The starting design was a 64-residue helical minibinder that lay with its second and third helices against the Toprim domain of the recombination protein RecR from Synechocystis sp.

Target sequence: SVICVVSDPRDVIALEKTREFRGKYHVLGGVISPMDGIGPEQLTIQPLLHRVSQPEIKEVILAISPSVEGETTTLYLGKLLQPFTKVTRIAFGLP

Starting design: GIFPELKAAFRRVIALYKRAGGEESRRMMGALRKLYRKALKTPKKARNLLKFLKTFHRTIFPNA

All structures and binding effects described here were computed, and none was measured in an experiment.

From helix 2, the binder's Glu24 formed a salt bridge with target Arg89, Met28 rested against target Leu75, and Leu35 met target Pro34 and Val68. From helix 3, Phe52 covered target Ile32, Pro34 and Thr72, Phe56 and Thr59 met target Tyr76, and Ile60 reached target Lys79. Both helices gathered around target Met35. This served as the first working design, and each candidate was compared with the working design of the time.

Binding was evaluated for p.Glu24Asp, which was predicted neither to help nor to hurt. The shorter acid kept the salt bridge to target Arg89 but no longer reached target Leu75, suggesting that the charge pair was enough in this setting. The mutation was not kept.

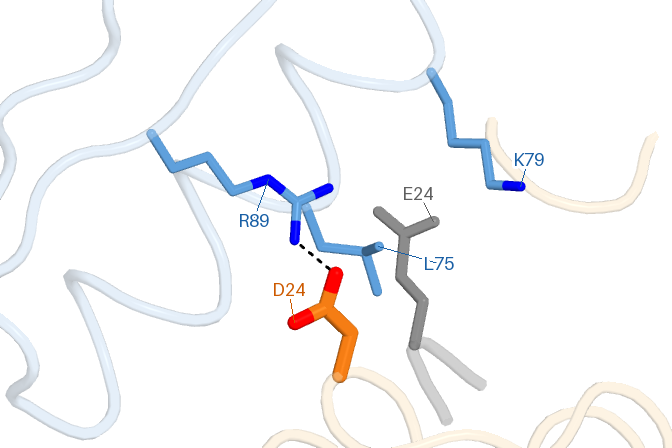
The p.Glu24Asp site, with the old side chain in gray, the new one in orange, and target Leu75, Lys79 and Arg89 in blue. Here and below, any dashes link polar atoms that lie close in one sampled model; the discussion ignores those that don't recur across predictions.

With p.Ile60Pro in place, the target was predicted to be engaged less well. Ile60 had leaned on target Lys79, but the candidate could not be placed reliably, so its contacts were unknown. Proline lacks a backbone amide hydrogen and may have disturbed the end of helix 3. The working design stood.

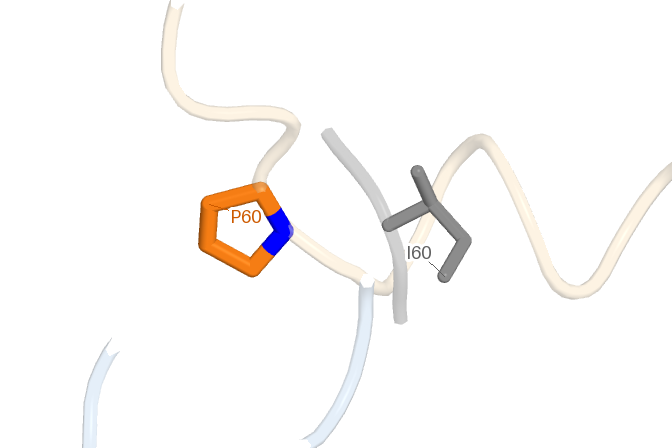
The p.Ile60Pro site, with the old binder laid onto the new pose.

Once p.Leu35Asn and p.Ile60Glu were made together, binding was expected to decrease. Polar groups replaced the hydrophobic side chains facing target Pro34, Val68 and Lys79, and no dependable binding arrangement emerged. Lost nonpolar contact was a plausible cause, though the blame could not be divided. Both mutations were dropped.

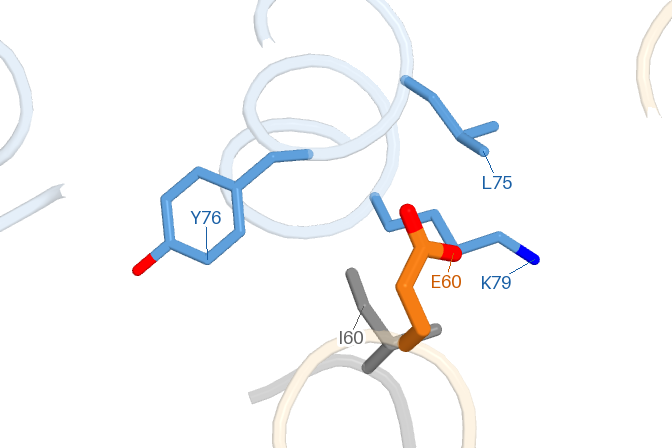
The p.Ile60Glu site with target Leu75, Tyr76 and Lys79.

The next evaluation paired p.Met28Val with p.Leu35Ser, which hurt predicted binding. Both shortened helix 2 side chains that had reached the target, at Leu75 and at Pro34 and Val68 respectively. The candidate's position was uncertain, so reduced hydrophobic coverage and a less stable helix remained only possible explanations. Neither mutation was retained.

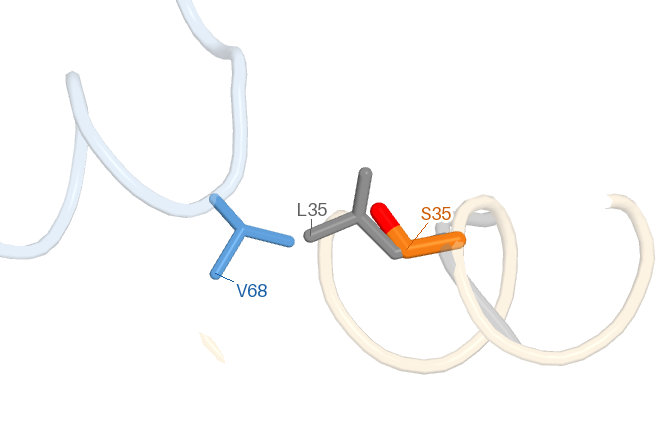
The p.Leu35Ser site with target Val68, the old binder overlaid on the new pose.

With p.Leu35His and p.Phe56Lys, modelled engagement was poorer than for the working design. Binder position 35 again became more polar, while a charged chain replaced the ring beside target Tyr76. Either might have weakened a nonpolar patch, but the complex was too uncertain to show how. The pair was set aside.

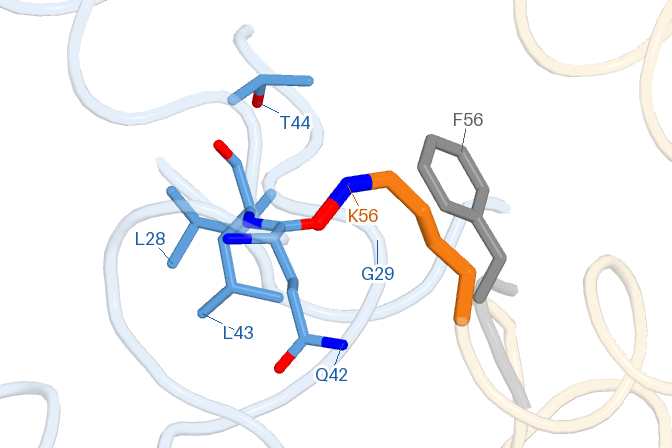
The p.Phe56Lys site with target Leu28, Gln42, Leu43 and Thr44, the old binder overlaid on the new pose.

Once p.Ala31Leu and p.Leu35Tyr were introduced, binding was expected to increase greatly. In helix 2, Ala31 had only grazed target Val68 and Thr72, whereas Leu31 settled against both and against target Glu71. Tyr35 kept the old leucine's contacts, added target Met35 and Thr72, and hydrogen-bonded to Thr72 and the backbone of target Val68. The larger side chains appeared to fill spare room, with tyrosine supplying both a broad nonpolar face and a polar tip. Although Ala39 lost target Met35 and Leu49 lost target Pro34, the pair entered the working design, sharing the credit.

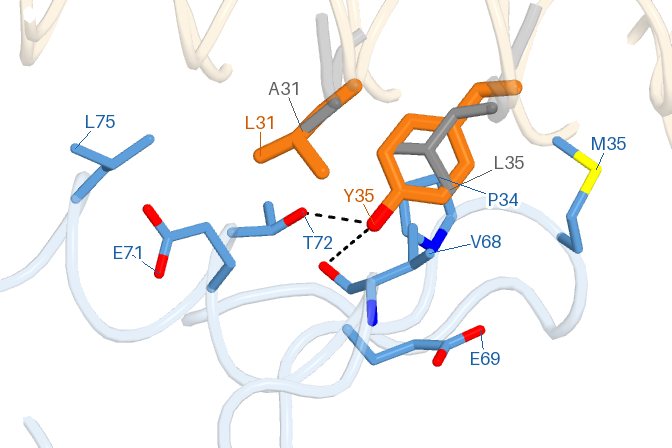
The p.Ala31Leu and p.Leu35Tyr sites with target Pro34, Met35, Val68, Glu71 and Thr72.

Binding was evaluated for p.Lys34Arg with p.Ile60Asn, which left the prediction about the same. Lys34 had made no lasting contact, and arginine merely brushed target Val68. Asn60 lay against target Tyr76 and Lys79, as Ile60 did in the working design. Elsewhere Phe52 gained target Pro40 while Leu31 lost target Val68, consistent with an even trade. The pair was not carried forward.

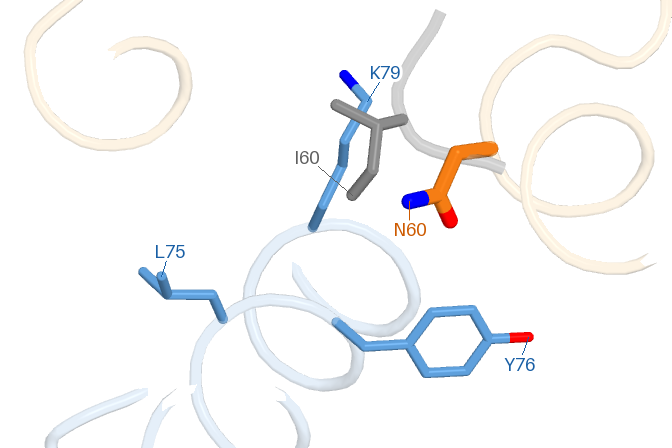
The p.Ile60Asn site with target Leu75, Tyr76 and Lys79.

With p.Glu24Asp tried again, now alongside Leu31 and Tyr35, the target was predicted to be engaged better. This time aspartate preserved both the salt bridge to target Arg89 and the contact with target Leu75. Phe52 gained target Pro40 and Ile60 gained target Leu80, while Leu31 lost target Val68. The shorter link may have suited the way the remodelled helix 2 sat, which would explain its earlier lack of effect. Asp24 joined the working design.

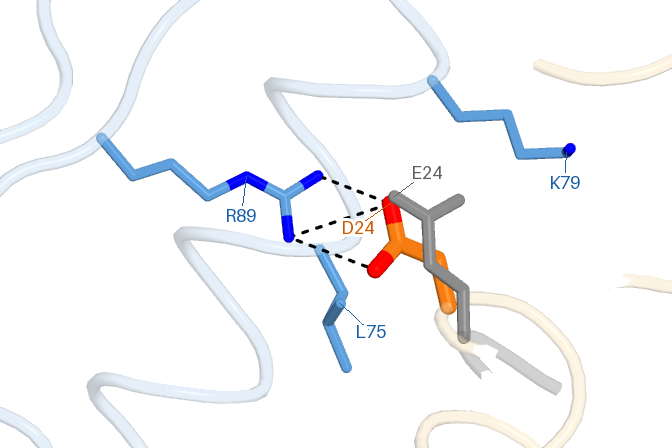
The p.Glu24Asp site with target Leu75, Lys79 and Arg89.

Once p.Lys38Gln and p.Ile60Asn were combined, binding was expected to fall. Gln38 stayed against target Met35, but Asn60 lost the isoleucine's contact with target Leu80, and the salt bridge from binder Lys51 to target Glu41 disappeared. Thr59 picked up target Leu80 and a hydrogen bond to target Tyr76, apparently without making up the difference. The working design was unchanged.

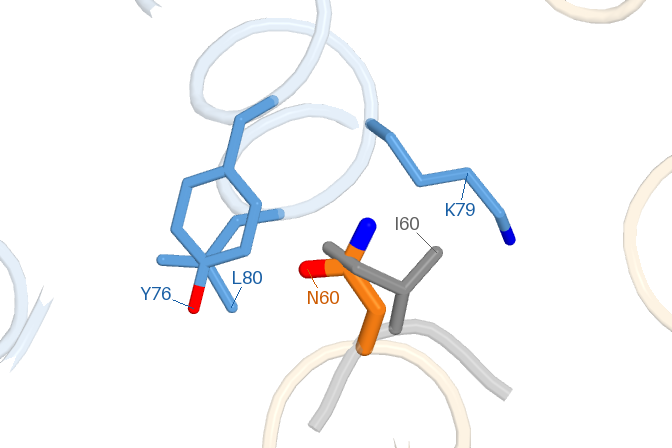
The p.Ile60Asn site with target Tyr76, Lys79 and Leu80.

Evaluated alone, p.Ile60Asn neither helped nor hurt predicted binding. Asparagine kept target Lys79 but gave up target Tyr76 and Leu80. Among other shifts, Thr59 moved against target Tyr76 and Leu31 regained target Val68, perhaps in compensation. The binder's Lys51 salt bridge vanished here too, so its loss alone could not explain the preceding result. The mutation was not adopted.

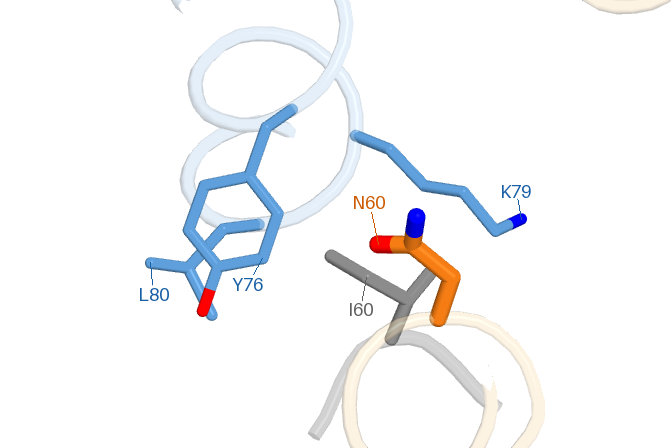
Target Tyr76, Lys79 and Leu80 around the p.Ile60Asn site.

With p.Leu49Ile in helix 3, computed engagement was weaker. Isoleucine retained target Met35 and added target Pro34, while the binder's Tyr35 lost touch with that methionine. Branching close to the backbone may have fitted this spot poorly, but the contacts gave no clear explanation. Leu49 stayed.

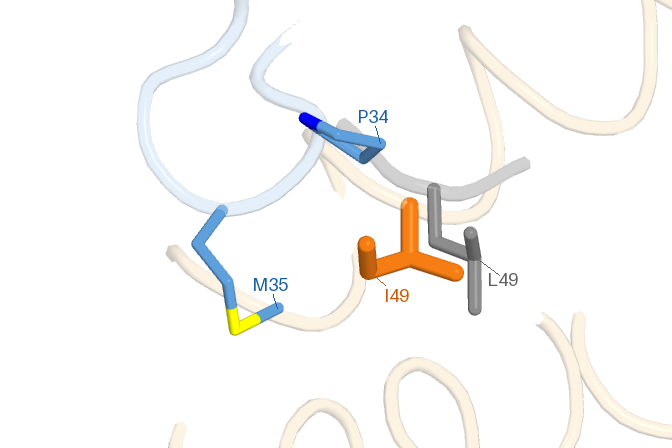
The p.Leu49Ile site with target Pro34 and Met35.

Once p.Lys38Gln was made on its own, binding was expected to increase. Old and new side chains both reached from helix 2 to target Met35, and nothing shifted elsewhere, so the contacts did not explain the gain. A neutral amide might be easier than a charge to hold beside methionine, although any such benefit had not prevailed in the pairing with p.Ile60Asn. Gln38 was carried forward.

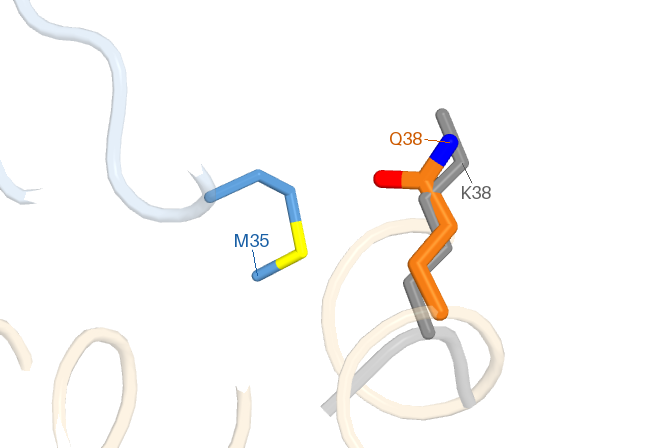
The p.Lys38Gln site with target Met35.

Binding was evaluated for p.Arg11Glu, which made little predicted difference. Neither side chain at this helix 1 position held any lasting contact with the target, probably why reversing the charge was tolerated. Thr55 gained contact with target Pro40 and Tyr76 without evident benefit, and Arg11 was retained.

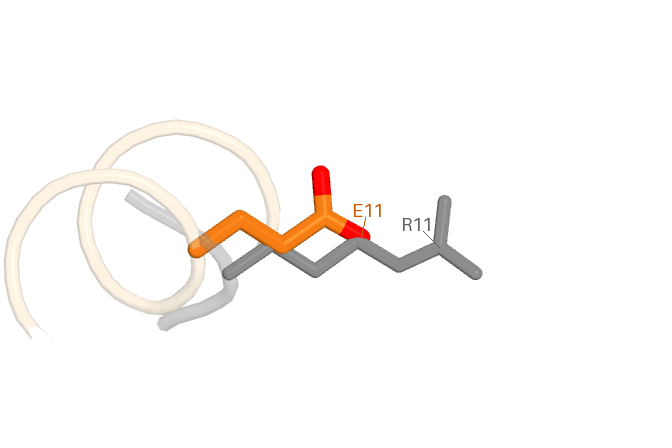
The p.Arg11Glu site, with no target residue near enough to be drawn.

With p.Met28Ser and p.Ile60Trp in place, the target was predicted to be engaged far worse. Met28 had covered target Thr72 and Leu75, whereas serine scarcely reached the latter. Trp60 left target Lys79 and Leu80 and lay against target Ile32, Pro34, Pro40, Thr72 and Tyr76, suggesting that the binder had shifted. Tyr35 also lost its close fit against target Thr72. A new salt bridge from Asp24 to target Lys79 did not rescue the candidate. The gap, the added bulk or both could have been responsible, and neither mutation was kept.

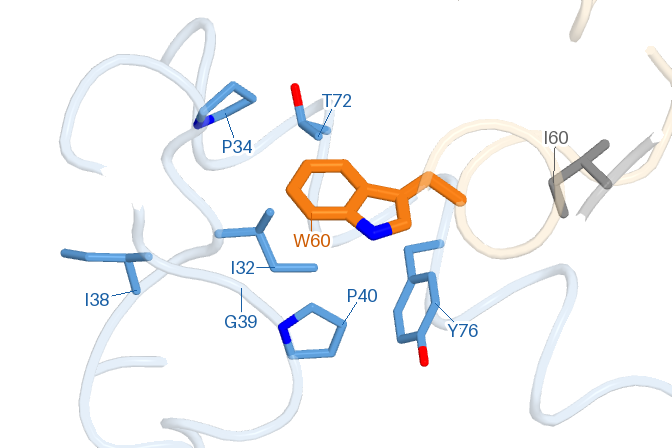
The p.Ile60Trp site with target Ile32, Pro34, Pro40, Thr72 and Tyr76, the old binder overlaid on the new pose.

Once p.Asp24Trp and p.Asn48Arg were introduced, predicted binding probably decreased. Trp24 lay against target Leu75 and Lys79 and hydrogen-bonded to the leucine's backbone, but forfeited the salt bridge to target Arg89. Arg48 preserved the asparagine's hydrogen bond to the backbone of target Met35 and its contact with target Gly37, adding target Asp36. The lost charge pair was a reasonable suspect, though it was not isolated and helix 3 contacts also shifted. The working design stood.

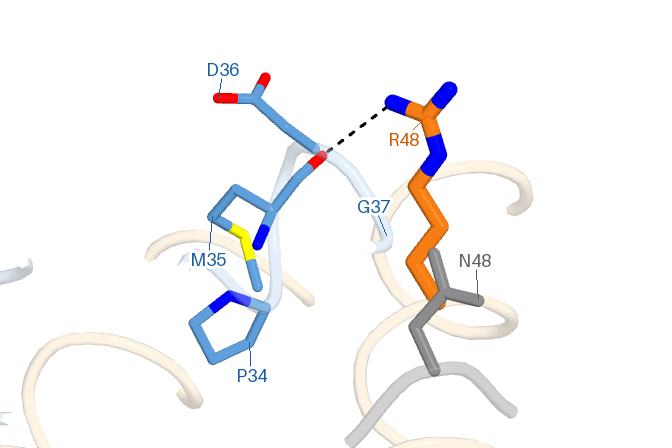
The p.Asn48Arg site with target Pro34, Met35, Asp36 and Gly37.

Evaluation of p.Tyr35Met showed a large loss in predicted binding. The binder's new methionine still touched target Pro34, Met35 and Thr72, but lost target Val68 and the hydrogen bond to Thr72. Hydrophobicity alone therefore seemed insufficient, and the rigid ring with its hydroxyl appeared to matter. This single mutation supported a major role for Tyr35, which was kept, while leaving the contribution of Leu31 unresolved.

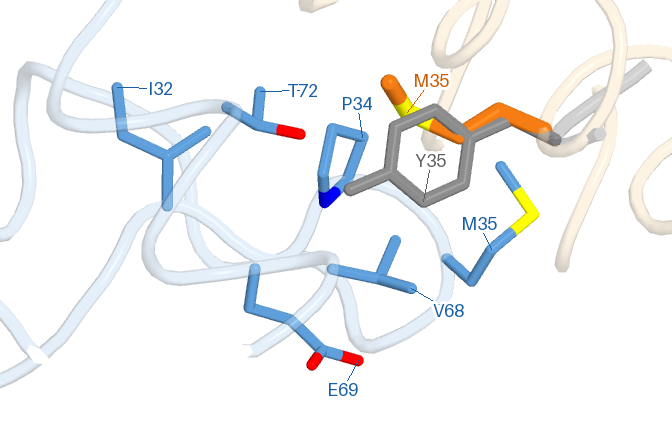
The p.Tyr35Met site with target Pro34, Met35, Val68 and Thr72.

With p.Phe56Ile and p.Ile60Asn together, the target was predicted to be engaged better. Ile56 met target Tyr76 as phenylalanine had. Asn60 retained target Tyr76, Lys79 and Leu80, added a hydrogen bond to the backbone of Tyr76, and bonded through its own backbone to Lys79. Thr55 gained target Pro40 and Tyr76, while target Met35 lost its hydrogen bond with Asn48 and its contact with Leu49. A smaller residue at binder position 56 may have let asparagine make bonds it had not made before, but p.Phe56Ile was never tried alone. Both mutations were kept.

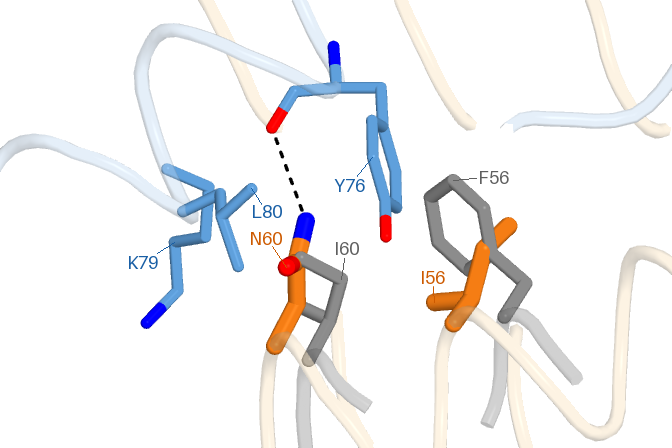
The p.Phe56Ile and p.Ile60Asn sites with target Tyr76, Lys79 and Leu80.

This candidate was the best overall, carrying p.Glu24Asp, p.Ala31Leu, p.Leu35Tyr, p.Lys38Gln, p.Phe56Ile and p.Ile60Asn. It was predicted to bind far better than the starting design, and its interface was modelled with confidence.

Final design: GIFPELKAAFRRVIALYKRAGGEDSRRMMGLLRKYYRQALKTPKKARNLLKFLKTIHRTNFPNA

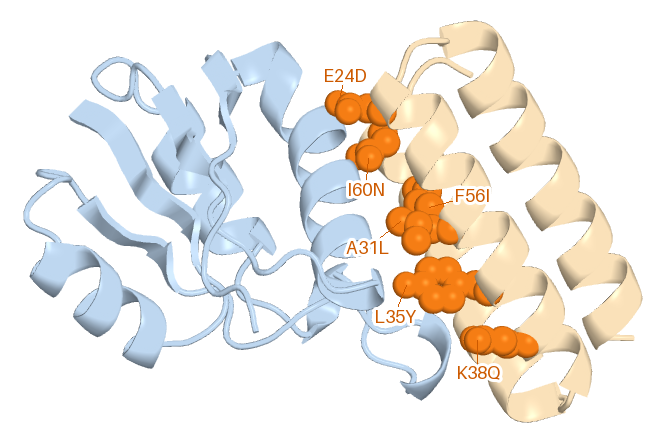
The whole final complex, with the target in pale blue, the binder in pale orange and the side chains that differ from the start as orange spheres.

On helix 2, the predictions favored tyrosine at binder position 35, covering target Pro34, Met35 and Val68 and hydrogen-bonding to target Thr72, accompanied by leucine at 31. They also favored a short acid at 24 facing target Arg89 and a neutral glutamine at 38 beside target Met35. On helix 3, they preferred leucine to isoleucine at 49, and the pairing of Ile56 with Asn60 against target Tyr76, Lys79 and Leu80. The binder's Met28 and Phe52 supplied broad nonpolar contact, although the former was never varied alone and the latter was never varied at all.

The predictions argued against methionine at binder position 35 and proline at 60, and against combinations that put asparagine, serine or histidine at 35, shortened Met28, charged position 56, or placed glutamate or tryptophan at 60. Giving up the acid at 24 was a more tentative risk. The preferences at 24, 38 and 60 depended on the rest of the binder, so these side chains were favored as parts of a combination.